# Fitting a nanobody to FliW

The site on flagellar assembly factor FliW poses a mixed chemical problem: oily side chains lie among charged and polar groups, spread over helices, strands and loops. How can a nanobody cover such a surface without stranding polar atoms away from water?

Target sequence: MLKIKTKYFGQIEIDENKIITFVSGIVGFESLKKFILIDHPGNEQIKWLQSVEEPNFALPLVDPLLFFPDYSPTVSKEYISPLKIQSLADAVVLCVLTVPQDLKVTVNLKAPIILNPIESLADQIIAENPEYKTKHPIKLLSDANEGR

Starting nanobody: EVQLVESGGGLVQPGGSLRLSCAASGFTIGSVGMSWVRQAPGKGLEWIGRITDGGTTSYNPSLKSLVTISRDNSKNTLYLQMNSLRAEDTATYYCARQTTIDDPDVVSLRGRLDYWGQGTTVTVSS

In silico complex, binder last:
Amino acid sequence: MLKIKTKYFGQIEIDENKIITFVSGIVGFESLKKFILIDHPGNEQIKWLQSVEEPNFALPLVDPLLFFPDYSPTVSKEYISPLKIQSLADAVVLCVLTVPQDLKVTVNLKAPIILNPIESLADQIIAENPEYKTKHPIKLLSDANEGR
Amino acid sequence: EVQLVESGGGLVQPGGSLRLSCAASGFTIGSVGMSWVRQAPGKGLEWIGRITDGGTTSYNPSLKSLVTISRDNSKNTLYLQMNSLRAEDTATYYCARQTTIDDPDVVSLRGRLDYWGQGTTVTVSS
């Protein structure tokens, strides 16, 4: 077990074997490579991608299928091959939420986080689908304002 | 020639259970991912869950305790078991097939839902 500091969850103990390594990193924050997923208290739809290295950096994520059952991002093999995914059907696909002050929550369908759960490798990869944008409105079932 | 036919819907009292079936023809159900989706009257589509070609299931967290997806490859049939039904579960229930893109330069994650059944209606009312 490893102790890390987090802005929103205080000091927590995490399983070092569940640390996710980003190969290229998150757009704009590429120097941060090590993350953990933390379940949002009281809302099973939301997971936090918390940096192990920077306590102030965490992204709220959702499974886009909860809101867009037909979501199927098309991505370049060049960008996904470093994740070493043997069966693409088993890849974990999560999308970043934006929760502004007016609580009009949106999800970023254009740049999903793609995770190999077996190898614990991930990246944020741009989907080539022209219909997917960075701000798609959604409605959450619980306290969306706690997710910020 | 791909067809998906849902059955098992009907009227059920609150607290009751139903098992829906989705009979597939024109393809082998165990070779692709499959999803269950529902639409309540006047509402948008709501994803219930999926099963991968490898048999791994995942569910909408709000429904996870109430539903179970399974399949019988020998009957080429997908199932949705629903328990503890409520009035809000009144909807038309669809099964849908997921497909992948076979391209040298790109892949499609999750696949698109390319074939849908006509749906089976579940009404939860006393």

All structures and outcomes here come from computation, with nothing measured at the bench. Residues are numbered sequentially along each chain, without an antibody scheme. The starting design, which has no reliably predicted placement on FliW, is our first lead.

## Round 1: Position 99

Problem: Would asparagine in place of Thr99, in the binding loop CDR3, make the binder better?

Solution: Probably, yes, and this variant becomes the current lead. The complex now has a credible structure, yet Asn99 makes no consistent contact with FliW. The benefit may be indirect, perhaps through the loop's shape.

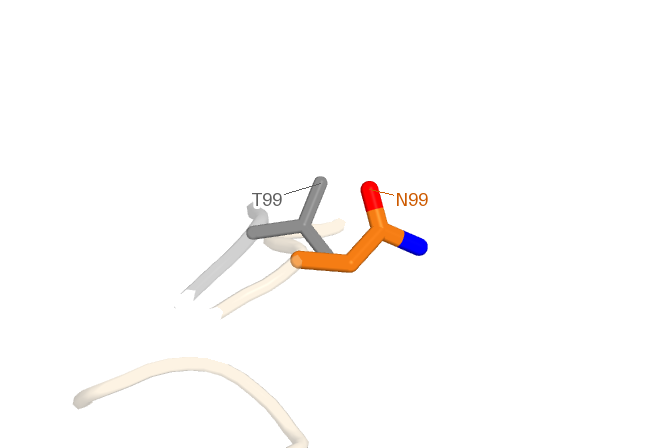
Asparagine in place of Thr99, old side chain gray and new orange; target residues, blue in other close-ups, are too distant to appear. Here and below, any dashes link polar atoms that lie close in one sampled model; the text follows the consensus of the predictions, so the two can differ.

## Round 2: Position 58

Problem: How does arginine in place of Ser58, in CDR2, alter the interaction with the target?

Solution: The predicted interaction is greatly diminished, and the current lead stands. Ser58 has no lasting target contact, and the arginine variant cannot be placed reliably, so the contacts leave this loss unexplained.

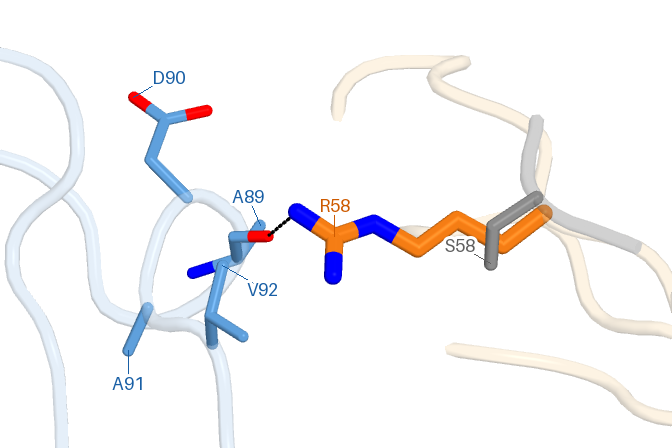
Arginine in place of Ser58, with target Ala89, Asp90, Ala91 and Val92.

## Round 3: Position 52

Problem: Does glutamate in place of Thr52, in CDR2, compromise recognition of the target?

Solution: Yes, predicted recognition suffers badly, so threonine stays. Thr52 rests against target Ala89, whereas glutamate yields no dependable complex. A longer, charged side chain probably suits that small nonpolar contact poorly.

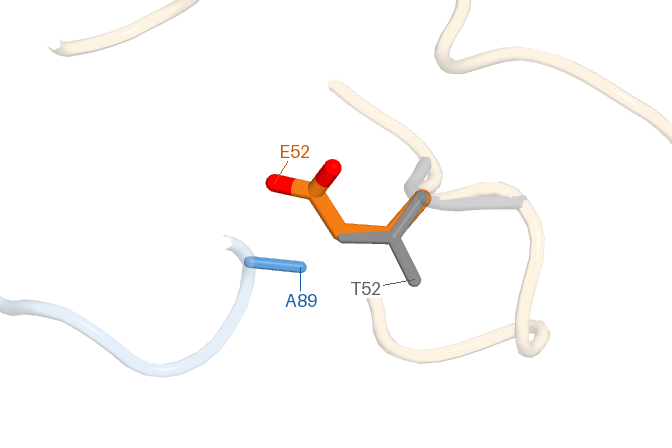
Glutamate in place of Thr52, laid onto the earlier design's pose beside target Ala89.

## Round 4: Position 111

Problem: With aspartate in place of Gly111, in CDR3, should we expect a tighter or looser binder than the current lead?

Solution: Much looser, by prediction, so we keep glycine. Its backbone hydrogen-bonds to target Ser72, while the aspartate variant finds no convincing placement. Glycine takes little room and allows unusual backbone angles, and either property may matter here.

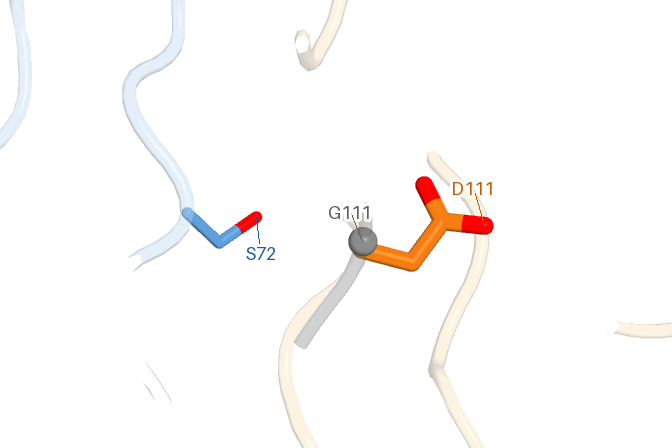
Aspartate in place of Gly111, with target Ser72.

## Round 5: Position 102

Problem: Assume threonine is introduced in place of Asp102, in CDR3. Is binding predicted to drop?

Solution: No, it is predicted to stay about level, and the current lead is retained. Asp102 forms a salt bridge with target Lys77, while threonine has no regular partner.

Elsewhere, the binder's Pro104 backbone gains a hydrogen bond to that lysine, its Val107 meets target Ile80, and its Ser108 hydrogen-bonds to target Thr74. These gains may offset the lost charge pair.

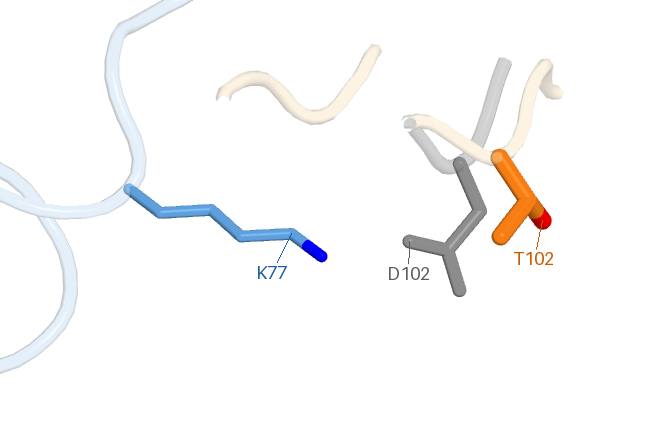
Threonine in place of Asp102, with target Lys77.

## Round 6: Position 109

Problem: Would aspartate in place of Leu109, in CDR3, hurt the binder's modelled grip?

Solution: Yes, it is expected to weaken binding severely, and leucine stays. Leu109 nestles among target Pro73, Ile80, Leu88, Val93 and Ile114, while its backbone hydrogen-bonds to target Ser72 and Pro73. With aspartate, no trustworthy complex emerges. Moving a charge from water into this oily pocket is probably too costly.

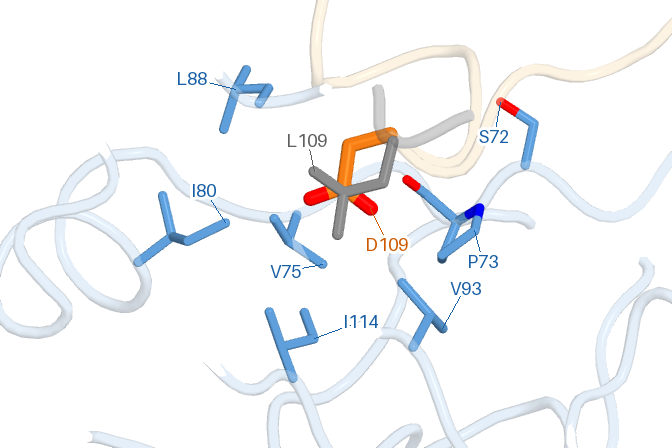
Aspartate in place of Leu109, laid onto the earlier pose among target Pro73, Ile80, Leu88, Val93 and Ile114.

## Round 7: Position 109

Problem: Would tryptophan in place of Leu109 make the binder better?

Solution: Probably not; it looks far worse, and the current lead is unchanged. Tryptophan is hydrophobic too, yet leucine's well-defined seat gives way to an uncertain placement. Taken with the aspartate result, this suggests that the pocket selects for size and shape as well as oiliness.

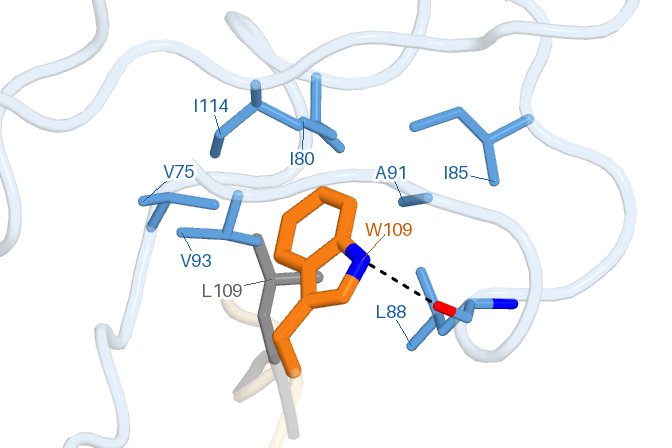
Tryptophan in place of Leu109, with target residues including Val75, Ile80, Leu88, Val93 and Ile114.

## Round 8: Position 111

Problem: How does asparagine in place of the binder's Gly111 alter the interaction?

Solution: The computed interaction is sharply diminished, so glycine remains. Its backbone bond to target Ser72 cannot be confirmed in the variant, whose position is unresolved. Asparagine resembles aspartate but is neutral, so charge alone is unlikely to explain both losses.

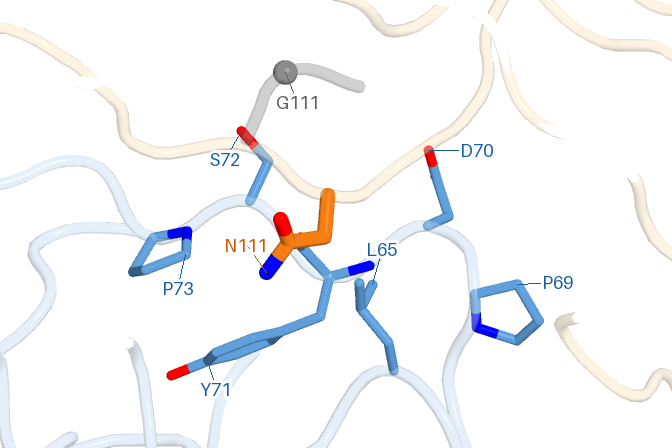
Asparagine in place of Gly111, laid onto the earlier pose near target Leu65 and Pro69 through Pro73.

## Round 9: Position 111

Problem: Does leucine in place of the binder's Gly111 compromise recognition?

Solution: Yes, heavily, according to the prediction, and the mutation is set aside. Where glycine bonds to target Ser72, leucine leaves no reliable arrangement. Charged, polar and oily replacements all fare alike, suggesting that the difficulty is having a side chain at all.

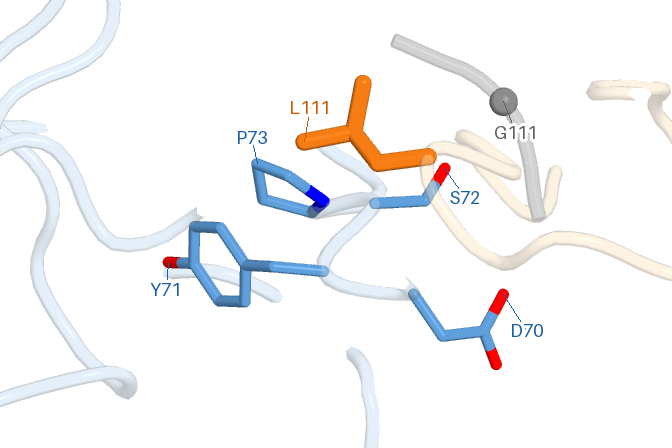
Leucine in place of Gly111, laid onto the earlier pose near target Asp70 through Pro73.

## Round 10: Position 107

Problem: Does phenylalanine in place of Val107, in CDR3, give tighter or looser predicted binding than the current lead?

Solution: Far looser in the model, so valine stays. Val107 shares a backbone-to-backbone hydrogen bond with Val75 in a target strand and leans on target Lys77 and Leu88. The phenylalanine variant has no clear placement. Its ring may be too bulky to let the backbones meet.

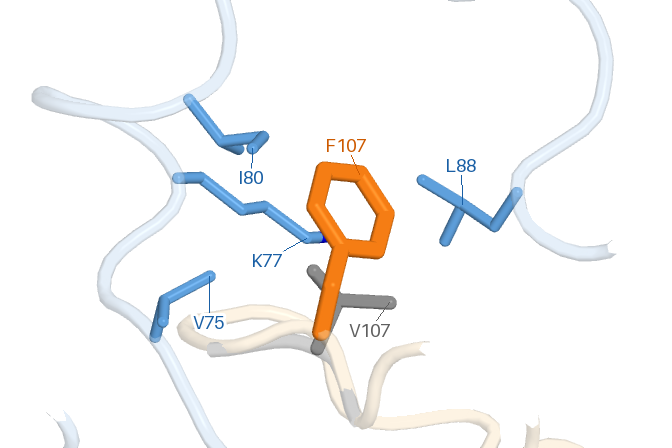
Phenylalanine in place of Val107, with target Val75, Lys77, Ile80 and Leu88.

## Round 11: Position 110

Problem: Assume asparagine is introduced in place of Arg110, in CDR3. Is binding predicted to drop?

Solution: No, it is predicted to rise, and this variant becomes the current lead. Arg110 forms a salt bridge with target Asp63, lies against target Leu65 and Val93, and hydrogen-bonds to that valine's backbone.

Asn110 keeps only the Leu65 contact and adds a hydrogen bond to the backbone of target Tyr71. The binder's Val107 also gains contact with target Ile80. A compact amide may let the loop settle better, outweighing the lost salt bridge.

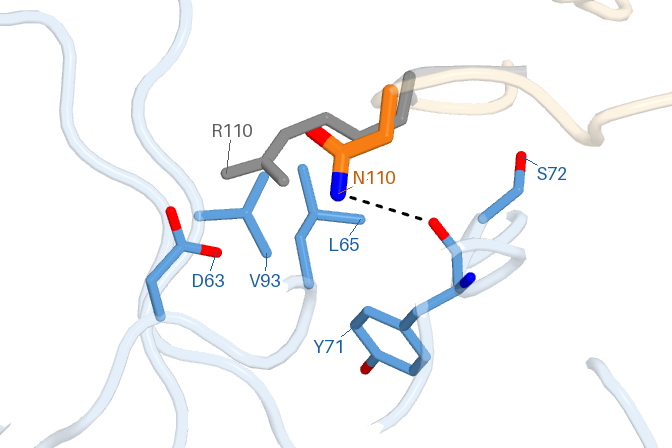
Asparagine in place of Arg110, with target Asp63, Leu65, Tyr71, Ser72 and Val93.

## Round 12: Position 108

Problem: Would threonine in place of Ser108, in CDR3, hurt the binder's modelled grip?

Solution: Yes, predicted binding weakens greatly, so serine is kept. Ser108 only grazes target Ser72, Pro73 and Thr74. Threonine presses against Ser72 and hydrogen-bonds to Thr74, and the binder's Arg112 gains a backbone hydrogen bond to target Ser72.

These added contacts do not explain the decline. Threonine's extra methyl group might strain the loop, but that is conjecture.

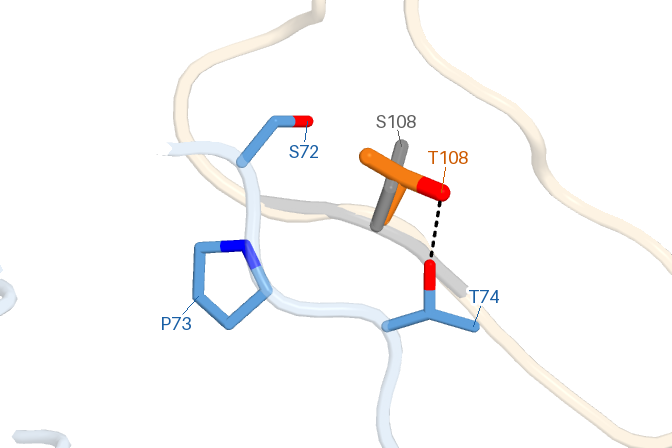
Threonine in place of Ser108, with target Ser72, Pro73 and Thr74.

## Round 13: Position 104

Problem: Would isoleucine in place of Pro104, in CDR3, make the binder better?

Solution: Probably not; it looks much worse, and proline stays. Pro104 merely brushes target Lys77, yet isoleucine leaves the whole complex in doubt. Proline's ring restricts the backbone, so it may hold neighbouring binder residues in position.

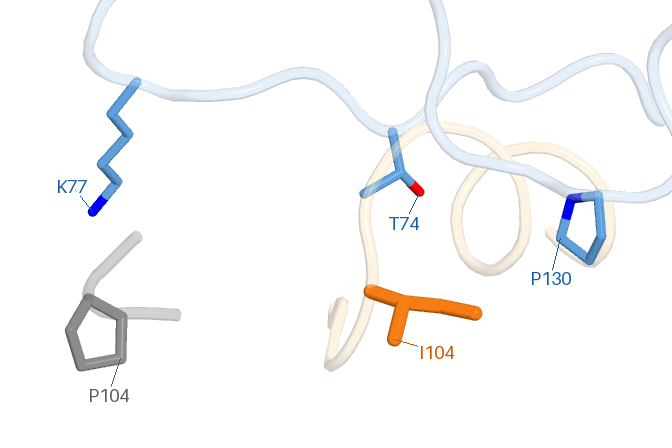
Isoleucine in place of Pro104, laid onto the earlier pose with target Thr74, Lys77 and Pro130.

## Round 14: Position 50

Problem: How does glutamate in place of Arg50, in CDR2, alter the interaction?

Solution: The modelled interaction is strongly diminished, and arginine is retained. Arg50 lightly touches target Leu65, Ala89 and Ala91, while the variant has no dependable placement. Such faint contacts explain little, though reversing the charge may be unfavourable at a site with several acidic residues.

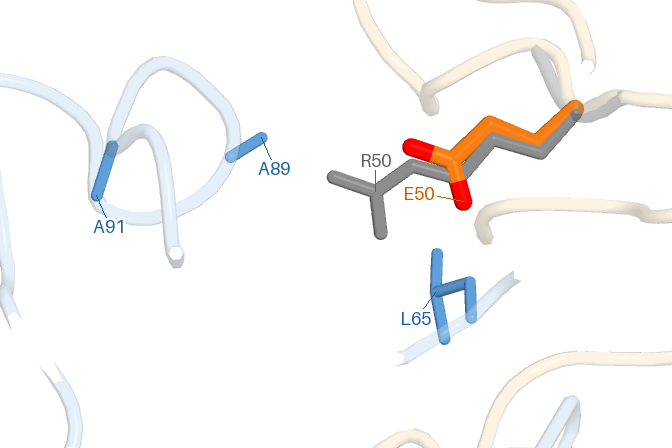
Glutamate in place of Arg50, laid onto the earlier pose with target Leu65, Ala89 and Ala91.

## Round 15: Position 58

Problem: Does arginine in place of Ser58, in the current lead's CDR2, compromise recognition?

Solution: No, predicted recognition improves, and the mutation is carried forward. Serine has no persistent target contact, whereas arginine skims target Ala91 and Val92, and the binder's Asn110 now rests against target Val93.

The same mutation fares far worse in round 2, where the only difference is arginine at binder position 110. Its effect therefore seems to depend on that residue, although these light contacts do not show why.

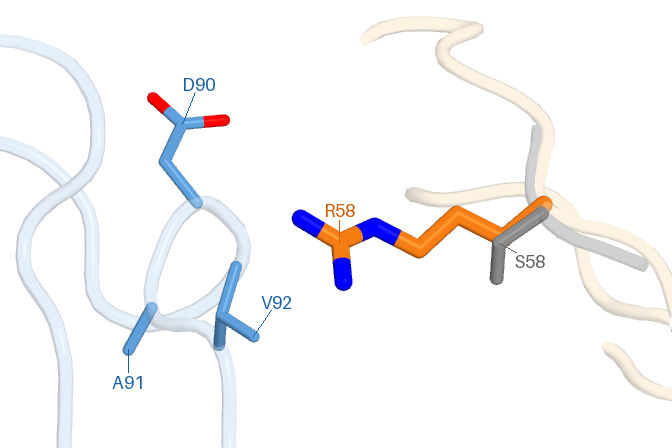
Arginine in place of Ser58, with target Asp90, Ala91 and Val92.

## Round 16: Position 112

Problem: With proline in place of Arg112, in CDR3, should we expect a tighter or looser binder than the current lead?

Solution: Far looser, by prediction, so arginine stays. Arg112 lies against target Asp70 and Ser72, while the proline variant cannot be positioned with confidence. Proline removes both the long side chain and the backbone amide hydrogen, and its rigidity may distort the loop.

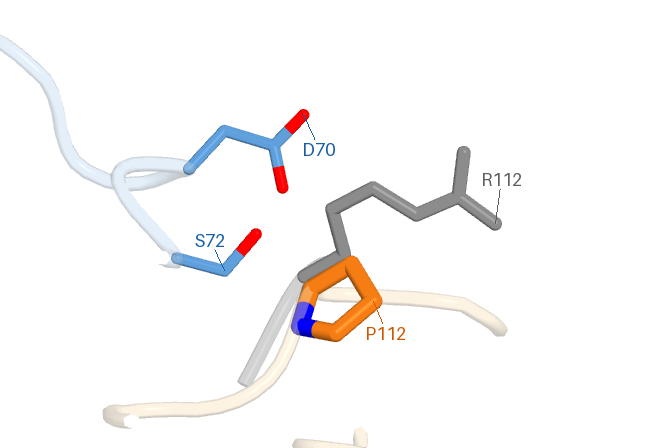
Proline in place of Arg112, with target Asp70 and Ser72.

## What FliW asks of a binder

The best design comes from round 15, with asparagine in place of both Thr99 and Arg110, and arginine in place of Ser58. It ranks far above the start and has a confidently predicted interface.

Final sequence: EVQLVESGGGLVQPGGSLRLSCAASGFTIGSVGMSWVRQAPGKGLEWIGRITDGGTTRYNPSLKSLVTISRDNSKNTLYLQMNSLRAEDTATYYCARQNTIDDPDVVSLNGRLDYWGQGTTVTVSS

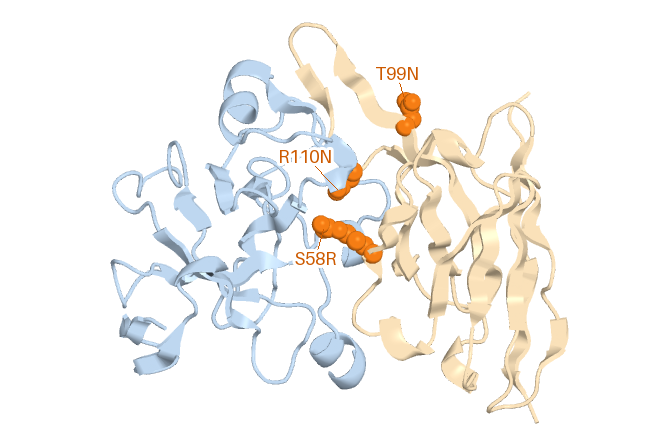
The final complex, target pale blue and binder pale orange, with side chains that differ from the start as orange spheres.

The predictions favor a CDR3 whose backbone hydrogen-bonds along the target from Asp70 to Lys77. Within that binder loop, they favor leucine at 109 for the oily pocket, compact valine at 107, serine at 108 and glycine at 111, flanked by Pro104 and Arg112. Asparagine is preferred at 99 and 110, and the salt bridges from binder positions 102 and 110 each appear dispensable.

In CDR2, they favor Arg50, Thr52 and, when Asn110 is present, Arg58. The binder's framework contributes too, with Trp47 covering target Leu65, Leu66 and Pro69, though no mutation tests it.

The predictions disfavor negative charge at binder positions 50, 52 and 109, large rings at 107 and 109, branching at 108, proline at 112, and replacing Pro104 or Gly111. On this surface, a close fit appears to matter more than extra contacts.